Q: Which surface of the target, the sulfurtransferase TusA, does this 91-residue minibinder cover?

Target: MEMKPDLTLDLKGLLCPMPVVKINQAIKNVPIGGIIEAYATDPGVMADIPAWCRSTGNELVTIEKQDKVIRFVVRRLK

Starting binder: NHYSATVALLFRLLVRYLKRILKKVAGKSEKERLRIVRKQIRNNKELLVMMAKEMTEKEFNEKVEKQDVPEPYKRELMEGFRITKAEVDAQ

Here is the predicted structure of the unmutated complex.
């Protein structure tokens, strides 16, 4: 399935809590239903992004760690 | 409480970040640890702004008082927020 994000974020090198801060700011810049793709290196992102999605009511489409990089995709639902 | 679940999450992340800093600098003097913590809290301006838009100083300080963090670092959290809140409210 091809998913074209409305916004792609480079969050590599950012440590907790900055990836969450950045995704929270960025989600406001996509339409409802819009897609953000992001890349991060802080291992805390594996727990923090799902928690953020649950608390905000946005969808976690995918989150995966490949080597030292974590790629995640969220869909704005609110 | 007048703040969102998102802001509540951000507060928890800030405290977790502070605790990780304190573990990392445990070998340093108390004075140096306090200096580092002060700097790192102030370097998290974006986070403090996001919380300040929804939290009062009273609400923030009440949450800080409940944390298992030594008093000098609680005071640094509260001071960093106070400064940020004043700036946000002035805009």
């Amino acid at each position: 399935m091809e998913m074209k994000p409305d916004l792609t974020l480079d969050l590599k090198g950012l440590l907790c809590p900055m990836p969450v801060v950045k995704i929270n700011q960025a989600i406001k810049n996509v339409p409802i239903g819009g897609i953000i793709e992001a890349y991060a290196t802080d291992p805390g992102v594996m727990a923090d992004i799902p928690a953020w999605c649950r608390s905000t009511g946005n969808e976690l489409v995918t989150i995966e760690k490949q080597d030292k990089v974590i790629r995640f995709v969220v869909r704005r639902l609110k | 409480n007048h703040y969102s679940a998102t802001v509540a999450l951000l507060f928890r992340l800030l405290v977790r970040y502070l605790k990780r800093i304190l573990k990392k600098v445990a070998g340093k003097s108390e004075k140096e640890r306090l200096r580092i913590v002060r700097k790192q809290i102030r370097n998290n301006k974006e986070l403090l702004v996001m919380m300040a838009k929804e939290m009062t100083e009273k609400e923030f300080n009440e949450k800080v008082e409940k944390q298992d963090v030594p008093e000098p670092y609680k005071r640094e959290l509260m001071e960093g927020f106070r400064i940020t809140k004043a700036e946000v409210d002035a805009q």

A: It covers the target's Cys16 and Pro17 loop and two helical stretches. From binder helix 1, Leu13 and Tyr17 meet that loop, Leu9 lies against target Ala51 and Trp52, and Arg16 pairs with target Asp48. From helix 2, Glu46, Leu47 and Met50 gather around target Val21. All structures and binding effects here are computed rather than measured, and may be mistaken.

Q: The best design so far is our reference. A26E/E59D/T84V changes a loop, helix 3 and helix 4, at positions without steady target contact. Is binding tighter, looser or the same?

A: About the same, by prediction, so the start remains the reference. The new side chains also stay off the target, which probably explains it.

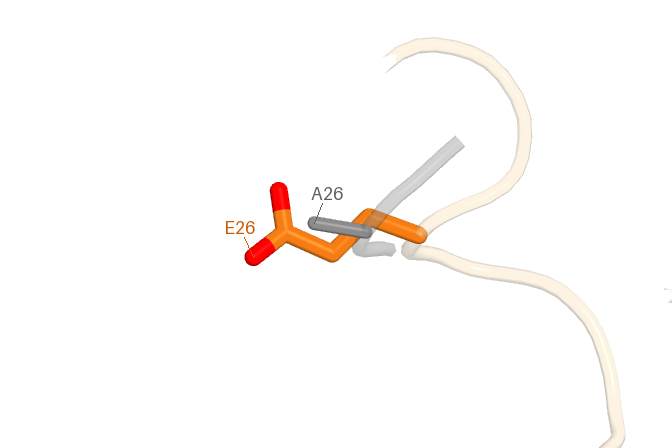
A26E, with no target residue near enough to draw; close-ups show old side chains in gray, new ones in orange and target residues in blue. Here and below, any dashes link polar atoms that lie close in one sampled model; only those that persist from model to model count as bonds in the text.

Q: In helix 1, Tyr17 rests on target Pro17, and Arg20 grazes target Cys16. Is Y17F/R20V favourable?

A: It is predicted to be neutral and is not kept. Phe17 still rests on the proline, while Val20 makes no lasting contact. The tyrosine hydroxyl seems dispensable.

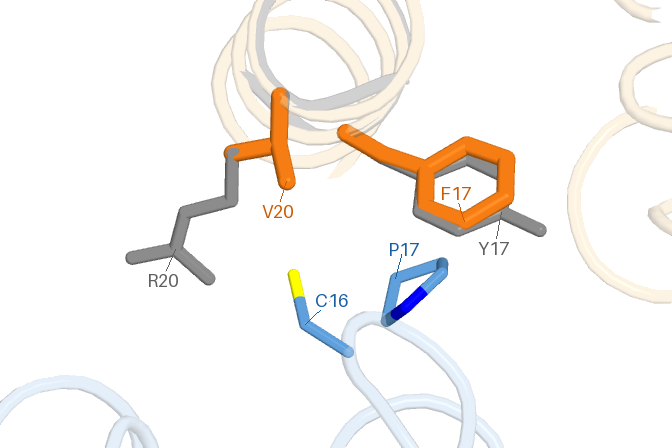
Y17F/R20V beside target Cys16 and Pro17.

Q: Binder Ala5 sits against target Ser55, while Glu32 and Glu79, in helices 2 and 4, lie outside the interface. Would A5P/E32K/E79K lose grip?

A: No, its modelled grip stays about the same, and the reference stands. Pro5 only brushes the serine, and neither lysine engages the target. Proline may be tolerated because it comes so early in helix 1.

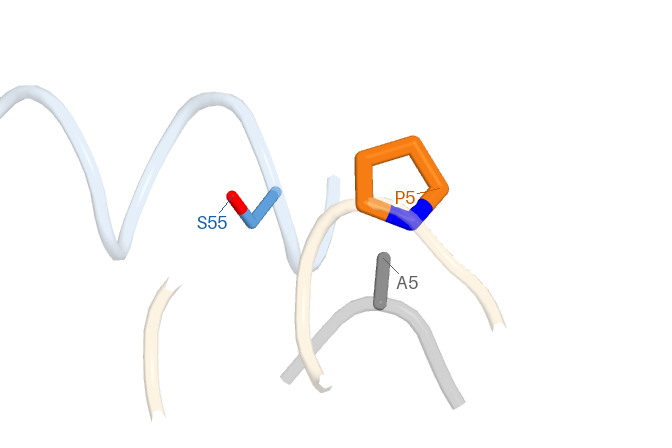
A5P beside target Ser55.

Q: Y17Q removes the ring lying on target Pro17. What is the verdict?

A: Tighter in the prediction, and this becomes the reference. Gln17 hydrogen-bonds to the backbone of target Cys16. Loops often leave backbone groups available, which may make an amide a better partner here than a ring.

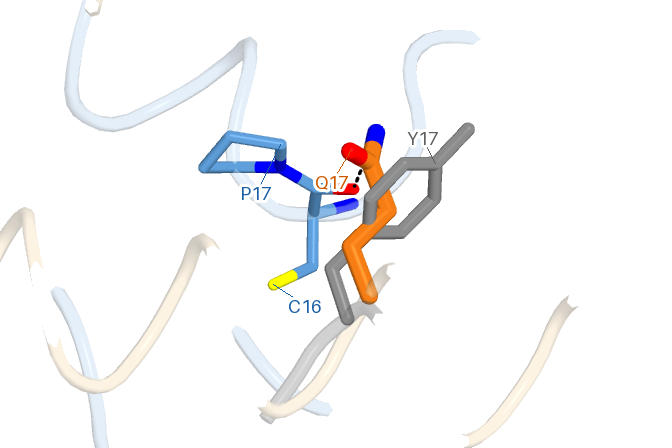
Y17Q with target Cys16 and Pro17.

Q: In helix 2, Asn44 grazes target Pro17, and Leu47 presses on that proline and target Val21. Does N44S/L47A favour binding?

A: Yes, the predicted gain is large, and both edits carry forward. Ser44 and Ala47 touch the target only lightly, but binder Leu10 now packs against target Val20 and Val21. Binder Gln17 trades its hydrogen bond for packing on target Cys16, while binder Thr6 and Glu46 ease off target Thr56 and Val21, respectively. Smaller side chains may let the binder settle differently, though neither edit can be credited alone.

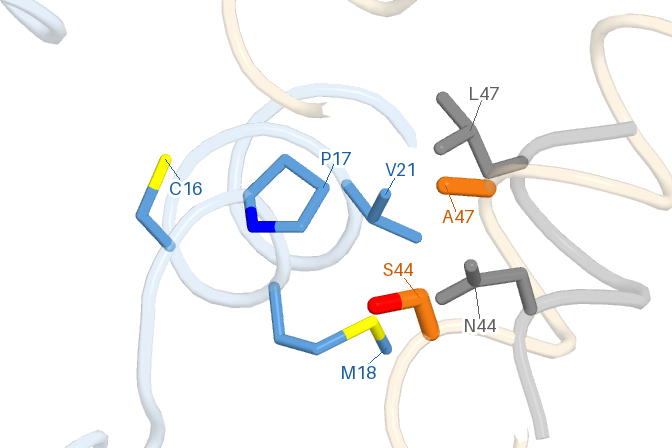
N44S/L47A with target Cys16, Pro17, Met18 and Val21.

Q: Binder Leu10 now covers those valines, and Arg20 has no steady partner. Binder Glu46 lies against target Met18, forms a salt bridge with target Lys22 and hydrogen-bonds to target Gln25. Would L10R/R20H/E46D loosen the grip?

A: Yes, sharply, by prediction, so it is dropped. No reliable bound arrangement emerges. A charge against the valines could be costly, and aspartate may be too short to reach glutamate's partners.

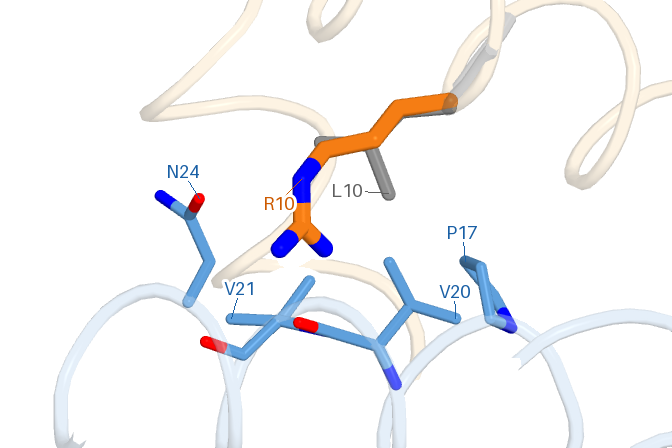
L10R laid onto the earlier design's pose, near target Pro17, Val20, Val21 and Asn24.

Q: T6G/E46Y replaces that same glutamate and a helix 1 threonine that skims target Asn24, Trp52 and Thr56. Tighter, looser or unchanged?

A: Much looser, as computed, and the reference stays. The binder cannot be placed with confidence. Glycine tends to destabilize helices and tyrosine cannot form the salt bridge, so either could contribute.

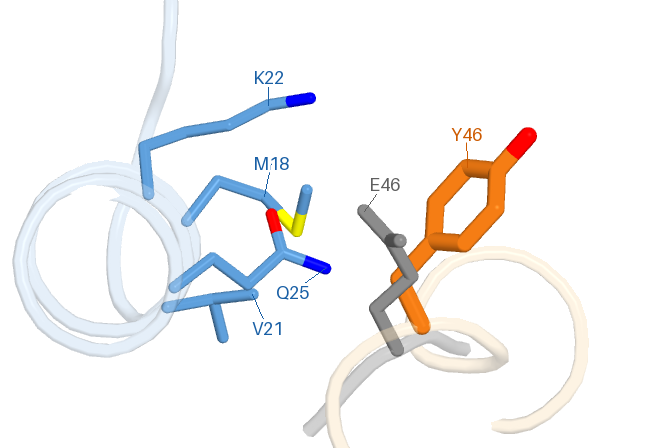
E46Y with target Met18, Val21, Lys22 and Gln25.

Q: Is T6S alone, at that lightly touching threonine, a favourable edit?

A: No, it is predicted to be unfavourable and is left behind. Ser6 skims the same target residues, so the contacts do not explain the loss.

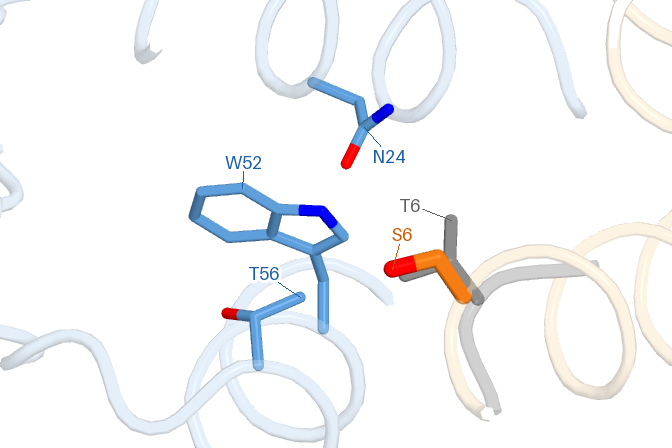
T6S with target Asn24, Trp52 and Thr56.

Q: L10E/R16Q/S44D alters the leucine on the target's valines, the arginine paired with target Asp48, and the serine brushing target Pro17 and Met18. Would it lose hold?

A: Yes, its expected hold is far weaker, and it is discarded. Its placement is uncertain. Burying a carboxylate and removing a salt bridge are both plausible costs, but their effects cannot be separated.

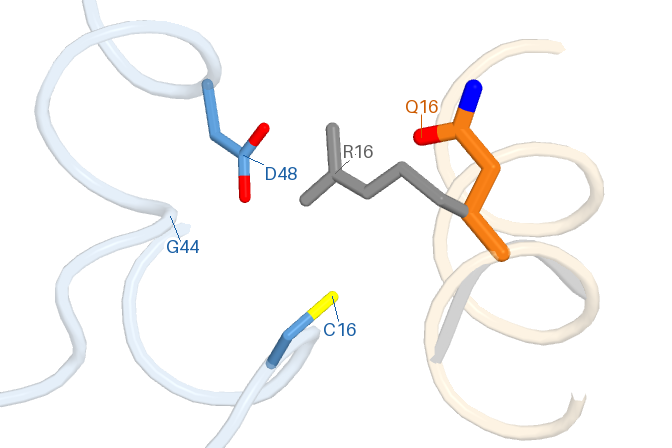
R16Q laid onto the earlier design's pose, near target Cys16, Gly44 and Asp48.

Q: Binder Leu13 contacts target Pro17, Val20 and Asp48. Binder Ala47 grazes target Pro17, Met18 and Val21, and Met50 rests on target Val21 and Asn24. What is the verdict on L13N/A47G/M50W?

A: Far looser in the prediction, so nothing carries forward. With no dependable pose, the reasons are guesses: asparagine gives up hydrophobic surface, glycine may weaken helix 2, and tryptophan may crowd the interface.

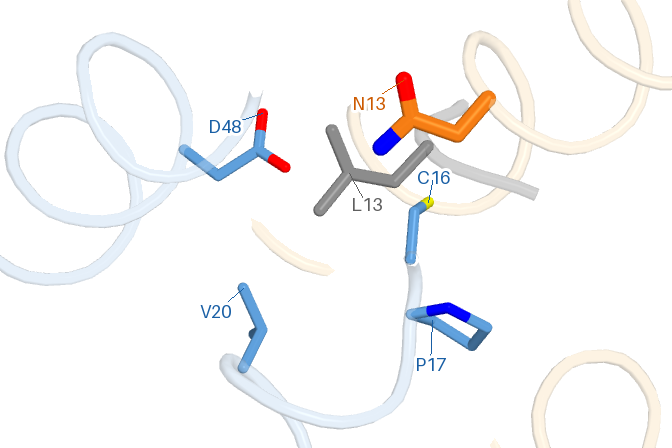
L13N with target Cys16, Pro17, Val20 and Asp48.

Q: A5R/L10I/L13F changes the alanine on target Ser55 and both leucines around target Val20. Does it help binding?

A: It is computed to be neutral, leaving the reference in place. Arg5 grazes the serine, Ile10 covers both valines plus target Pro17, and Phe13 keeps leucine's partners. Binder Leu14 gains target Pro17, while Met50 loses target Asn24. This patch seems to accept other hydrophobic shapes.

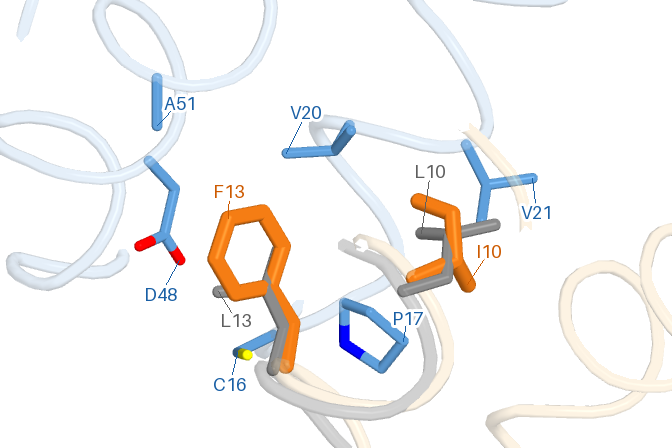
L10I/L13F with target Cys16, Pro17, Val20, Val21, Asp48 and Ala51.

Q: E46I changes only the glutamate that meets target Met18, Lys22 and Gln25. Would the grip slip?

A: Yes, the predicted loss is large, and glutamate stays. Ile46 packs against target Met18 and Val21 without the salt bridge or hydrogen bond, and binder Met50 loses target Asn24. Hydrophobic contact apparently cannot replace those polar links.

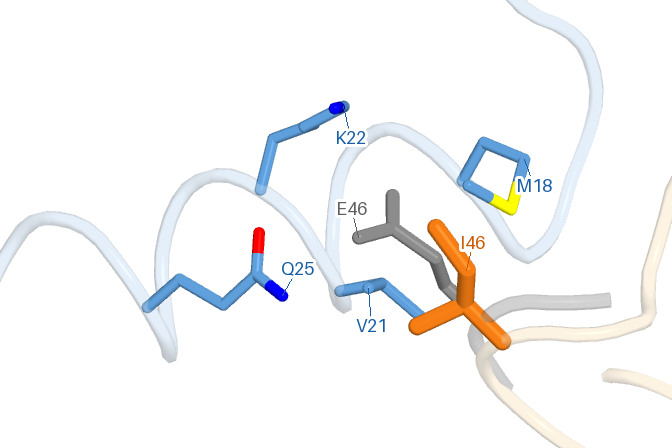
E46I with target Met18, Val21, Lys22 and Gln25.

Q: In helix 2, N43I/E46W/M50R replaces an asparagine grazing target Met18, that glutamate, and the methionine on target Val21 and Asn24. Is binding tighter, looser or the same?

A: Much looser, as modelled, and the variant is set aside. No convincing complex is found. Losing the glutamate while adding positive charge near the target's Lys22 helix could be responsible.

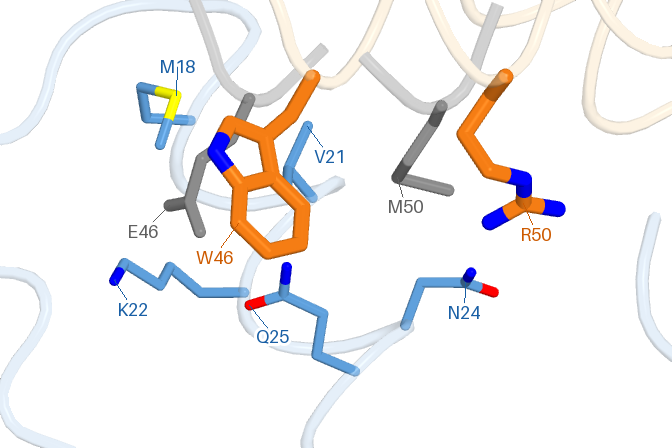
E46W/M50R with target Met18, Val21, Lys22, Asn24 and Gln25.

Q: Binder Arg20 has no lasting target contact. Is R20H favourable by itself?

A: Neither favourable nor harmful, by prediction, so arginine stays. His20 also finds no steady partner. That suggests the loss with L10R/R20H/E46D comes from its other edits.

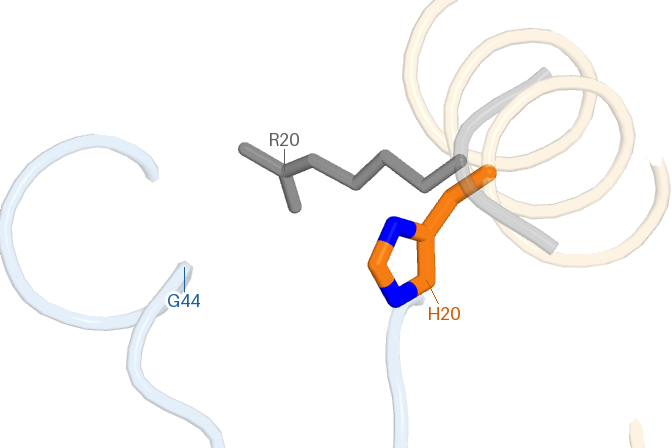
R20H near target Gly44.

Q: T6Y/L10W/E46D replaces the threonine skimming target Trp52, the leucine on the valines, and the glutamate paired with target Lys22. Would it lose grip?

A: Yes, its computed grip is far weaker, and the reference holds. There is no trustworthy pose to inspect. Two large rings may overfill the helix 1 face, and the shorter acid may add to the cost.

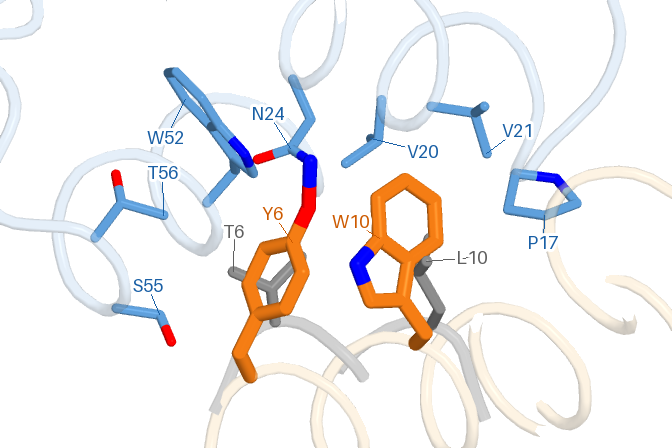
T6Y/L10W with target residues including Val20, Val21, Asn24, Trp52 and Thr56.

Q: Leu9, in helix 1, nestles against target Ala51 and Trp52. What is the verdict on L9Y?

A: Far looser, by prediction, so leucine stays. Tyr9 keeps those partners, reaches target Val20 and hydrogen-bonds to the backbone of target Asp48, while binder Leu13 gains target Cys16. These added contacts do not explain the loss, though the ring may fit the space poorly.

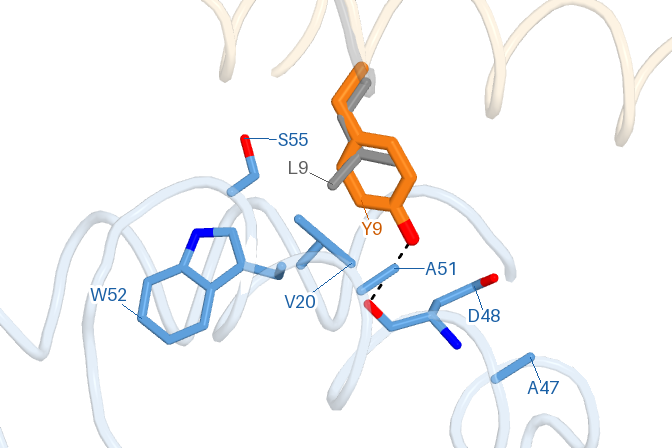
L9Y with target Val20, Ala47, Asp48, Ala51, Trp52 and Ser55.

Q: Is M50F favourable, given that the methionine lies across target Val21 and Asn24?

A: No, it is modelled as unfavourable and is not kept. Phe50 retains the valine but meets target Gln25 instead of Asn24. A flexible chain may follow this surface better than a rigid ring.

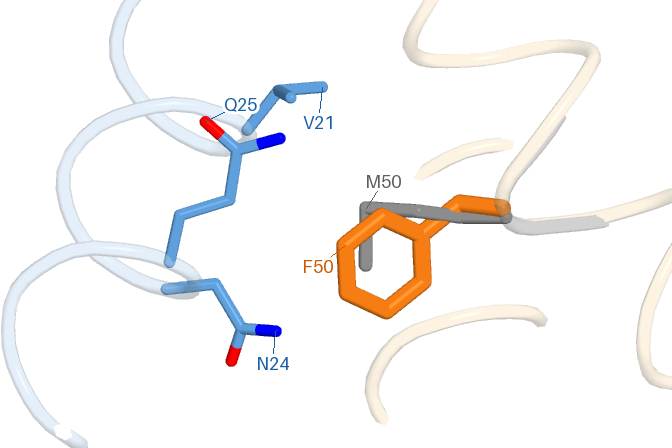
M50F with target Val21, Asn24 and Gln25.

Q: Binder Thr6 skims target Asn24, Trp52 and Thr56. In helix 2, Gln40 hydrogen-bonds to the backbone of target Cys16, and Asn43 grazes target Met18. Would T6V/Q40W/N43D loosen the hold?

A: No, its predicted hold tightens, and it becomes the reference. Val6 and Asp43 keep the light contacts, and Trp40 preserves the backbone bond. Binder Leu14 takes over from Leu13 on target Pro17. A more rigid hydrogen-bond donor or a less polar position 6 might help, but no edit is isolated.

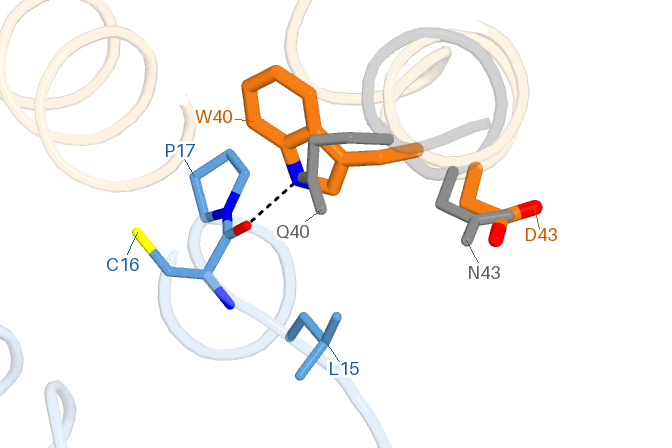
Q40W/N43D with target Leu15, Cys16 and Pro17.

Q: L9F/A47Q replaces the leucine on target Ala51 and Trp52, and the alanine brushing target Pro17, Met18 and Val21. Is that favourable?

A: No, it is predicted to be strongly unfavourable and is dropped. The bound arrangement is uncertain. Both edits add bulk, so crowding is plausible and would agree with the earlier variants at these positions.

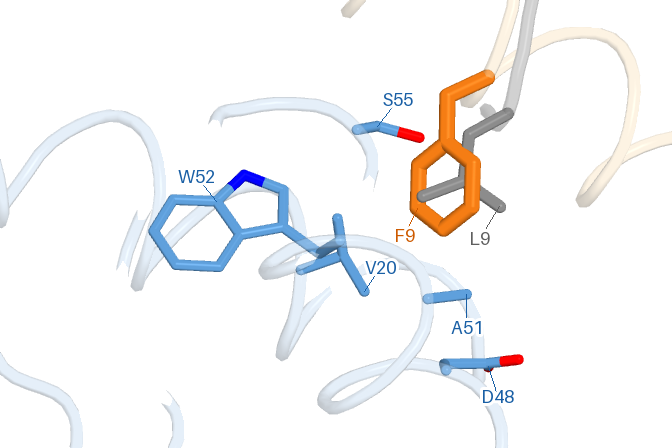
L9F with target Val20, Asp48, Ala51, Trp52 and Ser55.

Q: Which design is best overall?

A: The one carrying T6V/Y17Q/Q40W/N43D/N44S/L47A. It is predicted to bind far better than the start, with a confidently modelled interface.

Final binder: NHYSAVVALLFRLLVRQLKRILKKVAGKSEKERLRIVRKWIRDSKEALVMMAKEMTEKEFNEKVEKQDVPEPYKRELMEGFRITKAEVDAQ

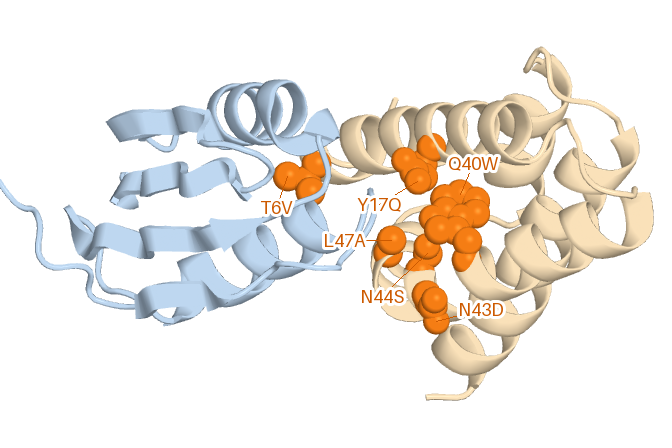
The whole final complex, with the target pale blue, the binder pale orange and side chains that differ from the start as orange spheres.

Q: What does this target want from a binder?

A: The predictions favour a hydrophobic face on helix 1: Leu9 on target Ala51 and Trp52, and Leu10, Leu13 and Leu14 across target Pro17, Val20 and Val21. Isoleucine at 10 and phenylalanine at 13 are tolerated together.

Around that face, they favour matched polar groups. Binder Glu46, engaging target Lys22 and Gln25, has the clearest support. Binder Arg16 pairs with target Asp48, though it is never edited alone. At target Cys16, glutamine is preferred to tyrosine at binder position 17, and Trp40 supplies a backbone hydrogen bond. Helix 2 fares best with small residues at 44 and 47, judged as a pair, and flexible methionine at 50.

The predictions argue against rings at binder positions 9 and 50, serine at 6, and replacing Glu46. Charge or great bulk at 10 also looks risky, although that evidence comes only from combined edits.